The starting design was a 66-residue minibinder against UPF0102 protein MMAR_1812 from Actinomycetes, modelled with its strands lying across a target helix and loops gripping on either side.

Target sequence: MKTLTRMQLGALGEQLAVEHLSGQGLQILTRNWRCRYGELDVIACEAATRTVVFVEVKTRTGDGYGGLAQAVTEGKVRRLRRLAGLWLAGQDRGWAAVRLDVIGVRIGRSANPEITHLMGVG

Starting binder: MIISKKKLKKLLKESNGTYRENDIEVGDILYAYWKDGYWIVVEVIRYVDKEKELFEIKIISAKKPV

Modelled complex:
Amino acid sequence: MKTLTRMQLGALGEQLAVEHLSGQGLQILTRNWRCRYGELDVIACEAATRTVVFVEVKTRTGDGYGGLAQAVTEGKVRRLRRLAGLWLAGQDRGWAAVRLDVIGVRIGRSANPEITHLMGVG
Amino acid sequence: MIISKKKLKKLLKESNGTYRENDIEVGDILYAYWKDGYWIVVEVIRYVDKEKELFEIKIISAKKPV
Repeated sequence: MKTLTRMQLGALGEQLAVEHLSGQGLQILTRNWRCRYGELDVIACEAATRTVVFVEVKTRTGDGYGGLAQAVTEGKVRRLRRLAGLWLAGQDRGWAAVRLDVIGVRIGRSANPEITHLMGVG
Repeated sequence: MIISKKKLKKLLKESNGTYRENDIEVGDILYAYWKDGYWIVVEVIRYVDKEKELFEIKIISAKKPV
């Protein structure tokens, strides 16, 4: 019980990320969108600027993973862009801007969750 | 359709900085401003000429922002 499963940890991190995005004024459009090529964790938008934001959520405990640098490698950003393009192609509307973000959620035993939000990584 | 990598990068650059300075590769699916208010989703299908950096692309979608 003191140790969450990987699935439970991911779900908690995603919920915390959604609360963070909502607190910044973004509207959540879709969570856990899947296609045959992969998945997108959170898709949100800023209506005033007609911007859609594709968000990758990385949840971790402790400092063992070395931060978010691995989530922003060129290969991972390219994969995120490809998935975002597939989502965009399936929508009935267009967007005036696209942003790719990464949110790291660190869930510690003795501290409040720590959110790191990297905007515009791609 | 056939487009050079240079021209495709220009379209992406003009898309309000949506993409960082990354190279374009076969298999990429990109979102870019086209013209007349339309934004397009483009799939990079294959090289037609590697030396001239010419791609075959497919426009999957073209829509105006609402």

In the middle, binder Ile29, Tyr31 and Val41 covered the target surface around Gly85 and Leu88. Binder Glu25 and Asp28 paired with target Arg78, while the binder's tail followed the target loop from Gln91 to Ala96. All structures and outcomes here came from computation, and none was measured in a lab.

## Trial 1: p.Glu21Pro

The modelled complex suggested that p.Glu21Pro tightened binding relative to the starting design. Binder Glu21, in a loop, had no stable partner, whereas proline rested against target Arg81. Its ring probably suited the arginine's hydrocarbon stem and may also have stiffened the loop. This variant became the working design.

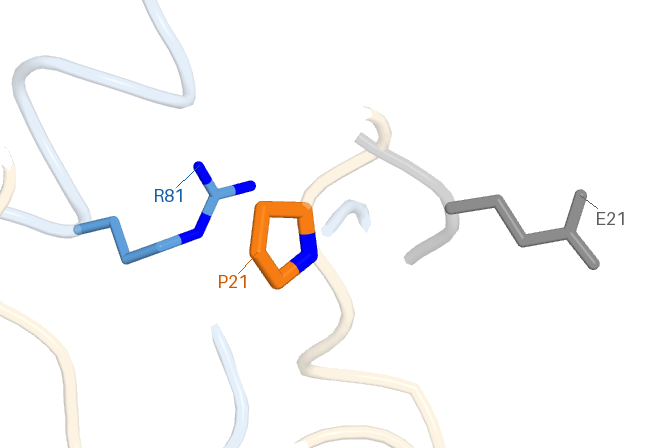
The p.Glu21Pro site, with the old binder overlaid on the new pose, the old side chain gray, the new one orange and target Arg81 blue. Only one of the repeated predictions is pictured each time, with dashes for its possible hydrogen bonds; the discussion ignores those that don't recur across predictions.

## Trial 2: p.Asn22His/p.Tyr31Phe

The pair p.Asn22His/p.Tyr31Phe was predicted to render the binder far less potent at binding. Loop residue His22 reached target Glu74 and Arg81, where asparagine had made no lasting contact. On strand 2, however, Phe31 lost tyrosine's packing against target Trp95 and its hydrogen bond to that backbone, and binder Tyr19 also lost its contacts. The missing hydroxyl was a plausible cause, though neither replacement was tested alone.

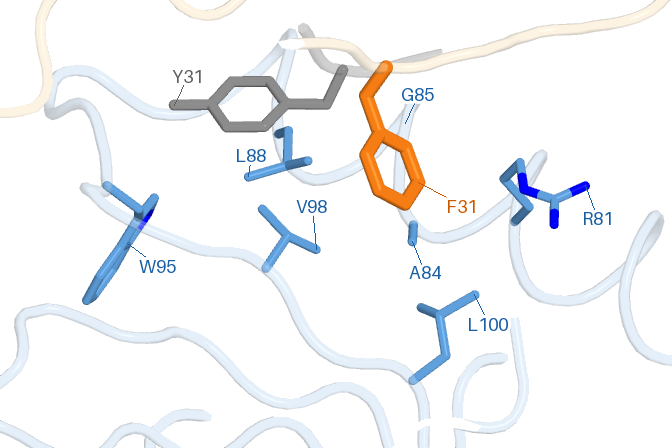
The p.Tyr31Phe site among target residues including Arg81, Leu88, Trp95 and Val98.

## Trial 3: p.Arg20Gln/p.Ile60Leu

The prediction placed p.Arg20Gln/p.Ile60Leu above the working design. Loop residue Gln20 kept the backbone hydrogen bond to target Gly122, and Leu60 on strand 4 met target Ala89 as isoleucine had. These unchanged contacts did not explain the gain. Both replacements joined Pro21 in the working design.

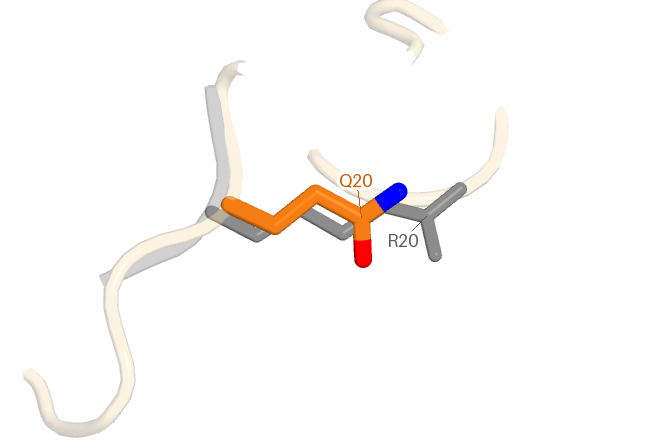
The p.Arg20Gln site, with no target residue near enough to draw.

## Trial 4: p.Glu25Asp/p.Ile29Gln

The mutant p.Glu25Asp/p.Ile29Gln was classed as strongly affinity-reducing in the model. The shorter Asp25 only grazed target Arg78, against which the loop's glutamate had rested. Gln29 retained isoleucine's target neighbours and added a hydrogen bond to the Leu86 backbone. Burying an amide on this largely nonpolar patch may have cost more than that bond repaid, although Asp25 could share the blame.

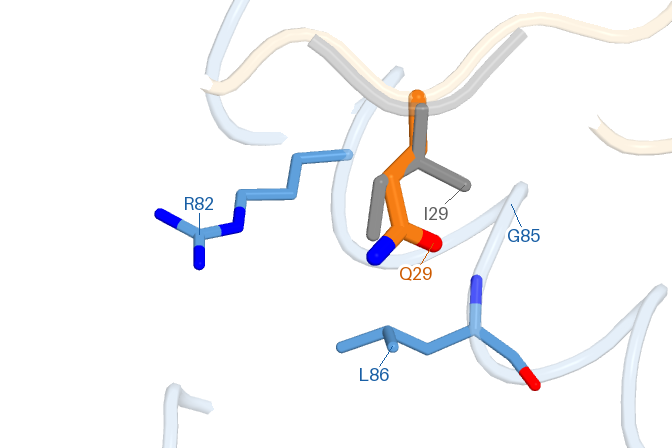
The p.Ile29Gln site beside target Arg82, Gly85 and Leu86.

## Trial 5: p.Asp36Asn

The p.Asp36Asn mutant was expected to bind about as well as the working design. Neither residue at this loop position engaged the target consistently, so removing the charge presumably mattered little. The working design kept Asp36.

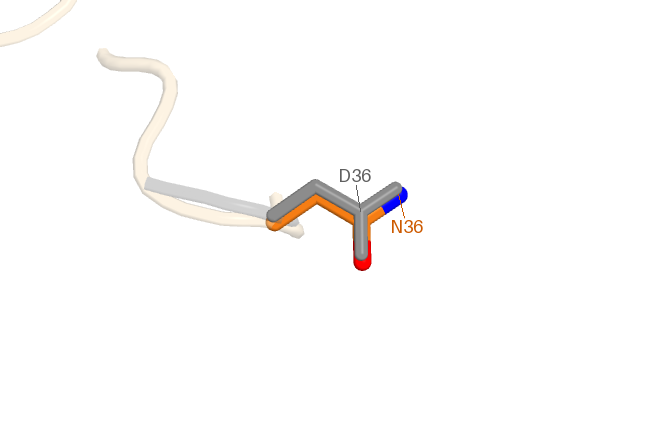
The p.Asp36Asn site, with no target residue within drawing range.

## Trial 6: p.Ile29Phe/p.Leu60Ser

Modelling suggested that p.Ile29Phe/p.Leu60Ser loosened binding greatly. Binder Ile29 had fitted against target Arg82, Gly85 and Leu86, and binder Leu60 against Ala89. The variant could not be placed reliably, so crowding by the ring and lost nonpolar coverage with serine were only possible explanations.

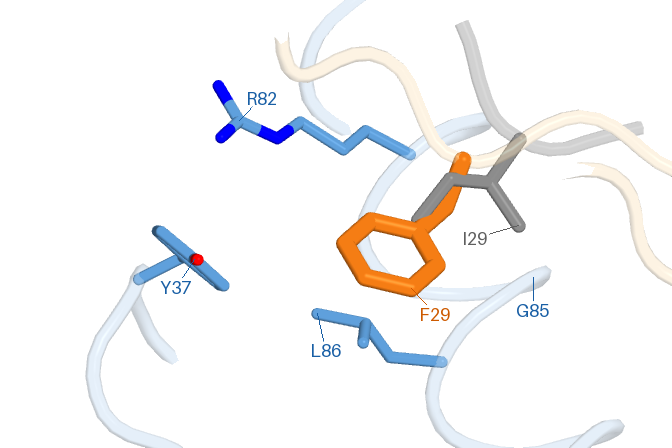
The p.Ile29Phe site with target Tyr37, Arg82, Gly85 and Leu86.

## Trial 7: p.Tyr31Arg/p.Pro65Ser

Together, p.Tyr31Arg/p.Pro65Ser made for a much less potent binder in the prediction. Binder Tyr31 had covered target Leu88, Trp95 and Val98, while Pro65 in the tail lay against target Arg50 and Gly94 to Ala96. No trustworthy arrangement emerged for the variant. A charge on that nonpolar patch and a floppier tail could both have hurt.

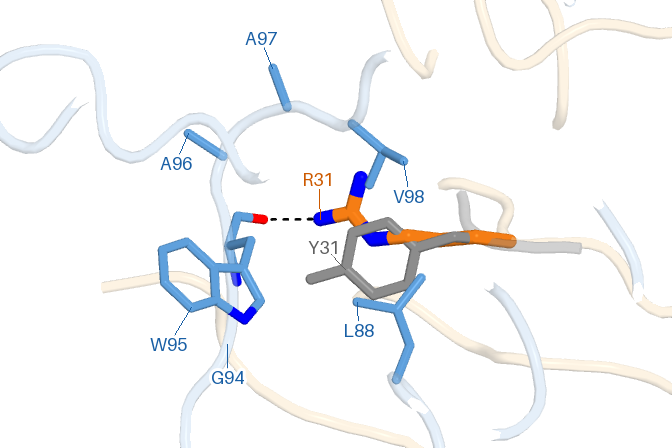
The p.Tyr31Arg site with target Leu88 and Gly94 through Val98.

## Trial 8: p.Leu60Met/p.Ser61Leu

Computed binding put p.Leu60Met/p.Ser61Leu far below the working design. Both original residues on strand 4 had touched target Ala89. Leucine may have been too bulky for serine's space, but the variant's position was too uncertain to confirm this or to clear methionine.

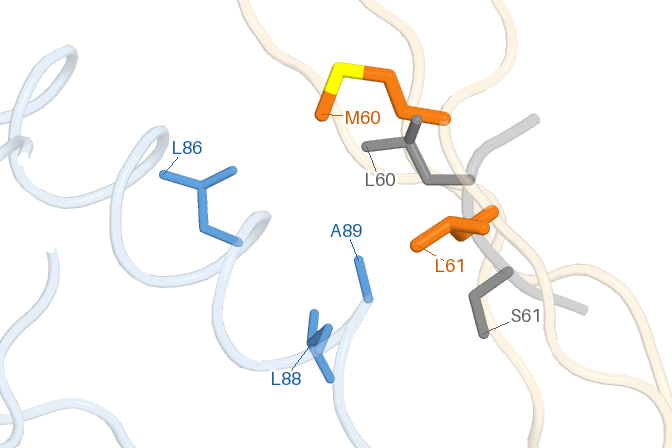
The p.Leu60Met/p.Ser61Leu sites with target Leu86, Leu88 and Ala89.

## Trial 9: p.Val41Phe

For p.Val41Phe, the predicted verdict was a large reduction in affinity. Binder Val41, on strand 3, had nestled against target Gly85, Leu88 and Ala89. Glycine and alanine let a sheet approach a helix closely, so a phenyl ring probably did not fit, though there was no dependable model of the new contacts.

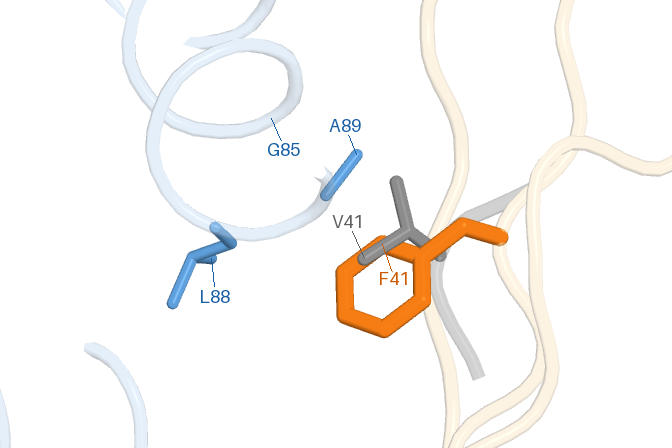
The p.Val41Phe site with target Gly85, Leu88 and Ala89.

## Trial 10: p.Thr18Leu/p.Tyr19Glu

The p.Thr18Leu/p.Tyr19Glu mutant was expected to bind far less avidly than the working design. In this binder loop, Thr18 had touched target Gly120, and Tyr19 had lain against target Arg81, Val98 and Leu100. Both new residues merely brushed the target, and binder Gln20 lost its backbone bond. The loop seemed to have lost its anchor, and a salt bridge gained between binder Glu25 and target Arg78 did not compensate.

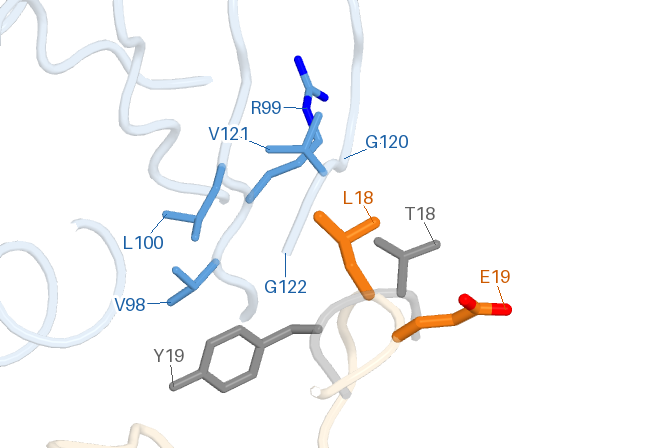
The p.Thr18Leu/p.Tyr19Glu sites, with the old binder overlaid on the new pose, near target Val98 to Leu100 and Gly120 to Gly122.

## Trial 11: p.Pro21Val/p.Leu60Phe

The modelled complex pointed to much looser binding with p.Pro21Val/p.Leu60Phe. Val21 still met target Arg81 and Phe60 still met target Ala89, while binder Gln20 and Glu25 even gained polar interactions. The contacts therefore left the drop unexplained, although lost loop rigidity or excess aromatic bulk may have contributed.

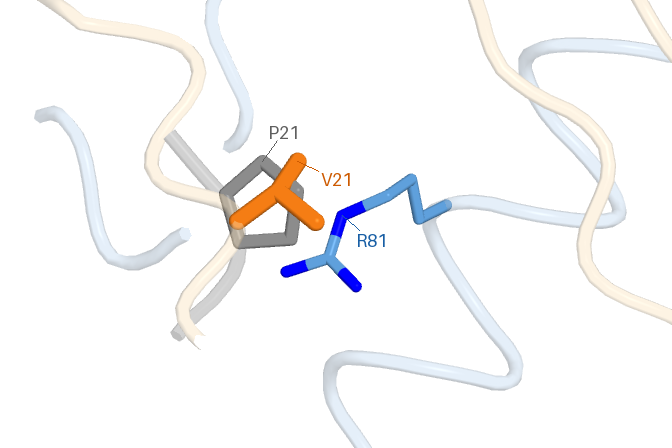
The p.Pro21Val site beside target Arg81.

## Trial 12: p.Tyr19Phe/p.Tyr31Phe

The pair p.Tyr19Phe/p.Tyr31Phe left the binder with far lower predicted potency. Both rings found new target neighbours, including Val77 and Leu80 for Phe19 and Ala84 for Phe31. Yet Phe31 again lost target Trp95, and binder Gln20, Leu60 and Pro65 lost target Gly122, Ala89 and Arg50, respectively. The hydroxyls may have held the binder in register. As in trial 2, suspicion fell on position 31 without isolating it.

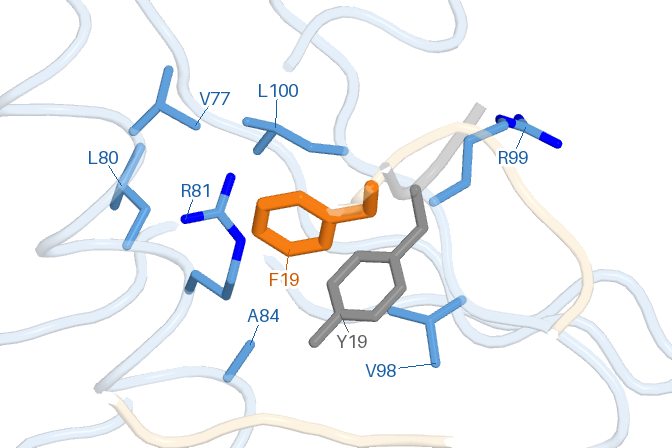
The p.Tyr19Phe site among target residues including Val77, Leu80, Arg81 and Leu100.

## Trial 13: p.Lys64Arg

The calculation placed p.Lys64Arg roughly level with the working design. This tail position bonded to target Gly94 backbone to backbone, which either residue could do, so the conservative exchange probably changed little. Lys64 stayed.

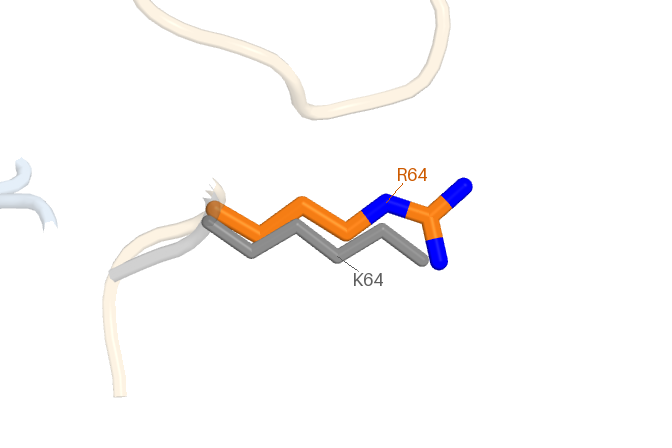
The p.Lys64Arg site, with no target residue close enough to show.

## Trial 14: p.Gln20Leu

The mutant p.Gln20Leu was classed computationally as affinity-reducing. Leucine lost the backbone hydrogen bond to target Gly122 that both arginine and glutamine had supported, although binder Tyr19 gained one to the backbone of target Arg81. A long polar side chain may have favored the loop shape needed to reach Gly122.

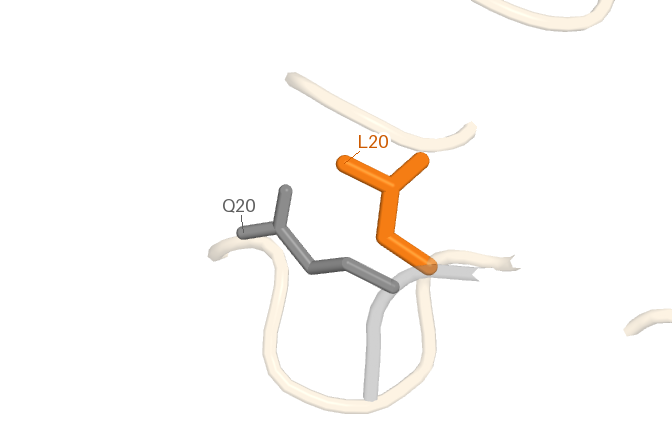
The p.Gln20Leu site, with no target residue near enough to appear.

## Trial 15: p.Ser15Glu/p.Ile29Trp

The p.Ser15Glu/p.Ile29Trp mutant was predicted to bind much less avidly. Ser15, in the binder's first helix, had only skimmed target Ala96, whereas Ile29 had sat directly on the target helix. As in trial 6, which also put an aromatic ring there, no reliable placement was found. Crowding seemed likely, but an effect of Glu15 could not be excluded.

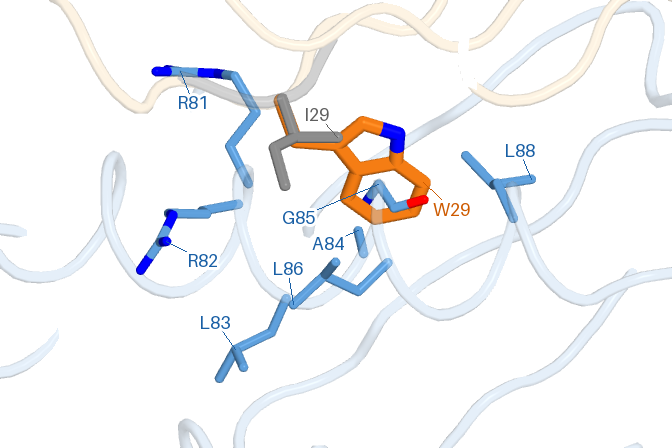
The p.Ile29Trp site, with the variant overlaid on the earlier pose, beside target Arg81 through Leu86 and Leu88.

## Trial 16: p.Pro65Lys

The model suggested that p.Pro65Lys loosened binding sharply. Proline had contacted target Arg50, Gly94, Trp95 and Ala96, but lysine kept only Ala96. Binder Lys64 also lost its backbone bond to target Gly94, and new interactions from binder Glu25 and Val66 did not make up the difference. Proline probably supplied both a compact surface and a suitable tail shape.

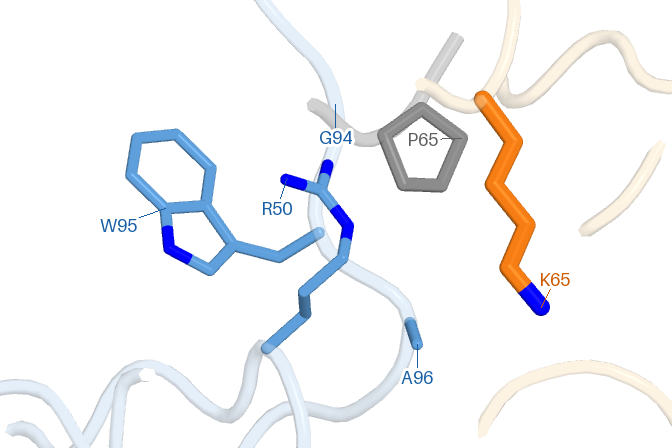
The p.Pro65Lys site with target Arg50, Gly94, Trp95 and Ala96.

## Trial 17: p.Tyr19His/p.Asp28Phe

The pair p.Tyr19His/p.Asp28Phe rendered the binder far less potent in the model. His19 left tyrosine's site for target Gly120 and Gly122, bonding to the Gly122 backbone while binder Gln20 lost its own bond there. On strand 2, Phe28 traded a salt bridge with target Arg78 for simple packing, though binder Glu25 picked up a bridge. Either the vacated site or the lost charge could have been costly.

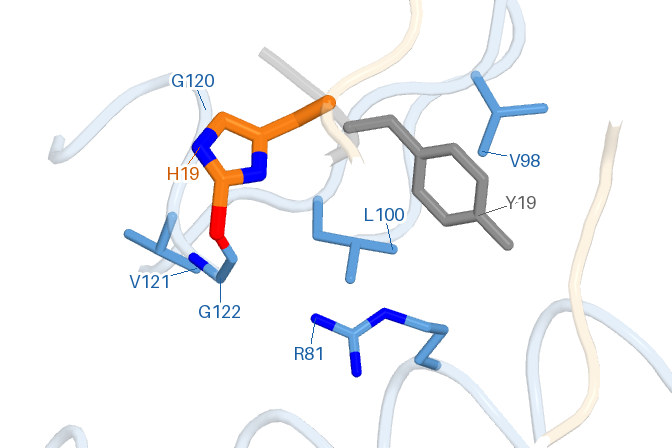
The p.Tyr19His site with target Arg81, Val98, Leu100 and Gly120 to Gly122.

## Trial 18: p.Pro65Ser

Predicted binding placed p.Pro65Ser below the working design. Serine made only glancing contact with proline's former partners, and binder Val66 no longer rested against target Arg93. The loss was milder than with lysine, perhaps because a small residue disturbed the tail less. It was also milder than in trial 7, suggesting that p.Tyr31Arg had done damage of its own.

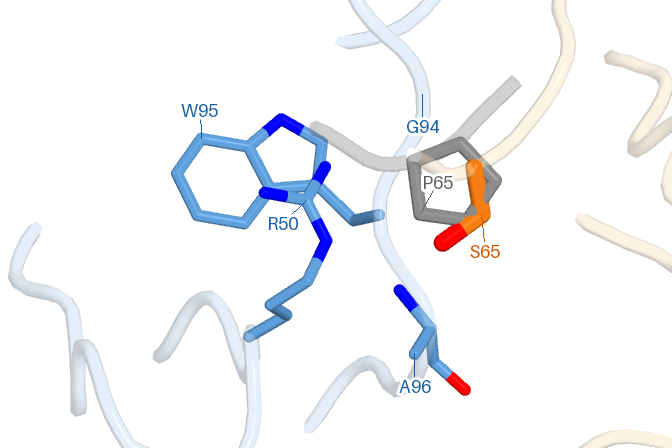
The p.Pro65Ser site with target Arg50, Gly94, Trp95 and Ala96.

## The resulting design

The best design overall came from trial 3 and carried p.Arg20Gln/p.Glu21Pro/p.Ile60Leu. It was predicted to bind far better than the start, with a confidently modelled interface.

Final binder: MIISKKKLKKLLKESNGTYQPNDIEVGDILYAYWKDGYWIVVEVIRYVDKEKELFEIKILSAKKPV

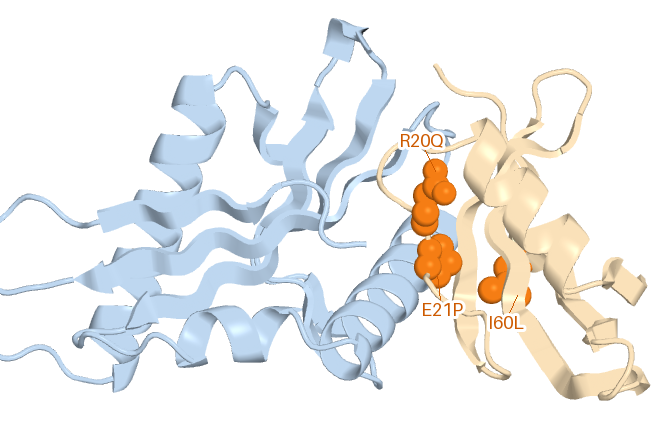
The whole final complex, with the target pale blue, the binder pale orange and the side chains that differ from the start as orange spheres.

The predictions favored compact nonpolar residues against the target helix from Gly85 to Ala89: binder Ile29, Val41 and Leu60, with a small Ser61 alongside. They also favored binder Tyr19 against target Arg81, Val98 and Leu100, Tyr31 bonded to the target Trp95 backbone, and acidic Glu25 and Asp28 facing target Arg78. Apart from Val41, those preferences rested on paired replacements.

Single replacements supported binder Pro21 against target Arg81, Pro65 against the target loop around Trp95, and a polar residue such as glutamine at binder position 20. Binder positions 36 and 64 tolerated conservative exchanges. The changes to avoid, by these predictions, were extra bulk over the helix, polar or charged residues in the nonpolar centre, and loss of either tyrosine or either proline, even when new contacts appeared elsewhere.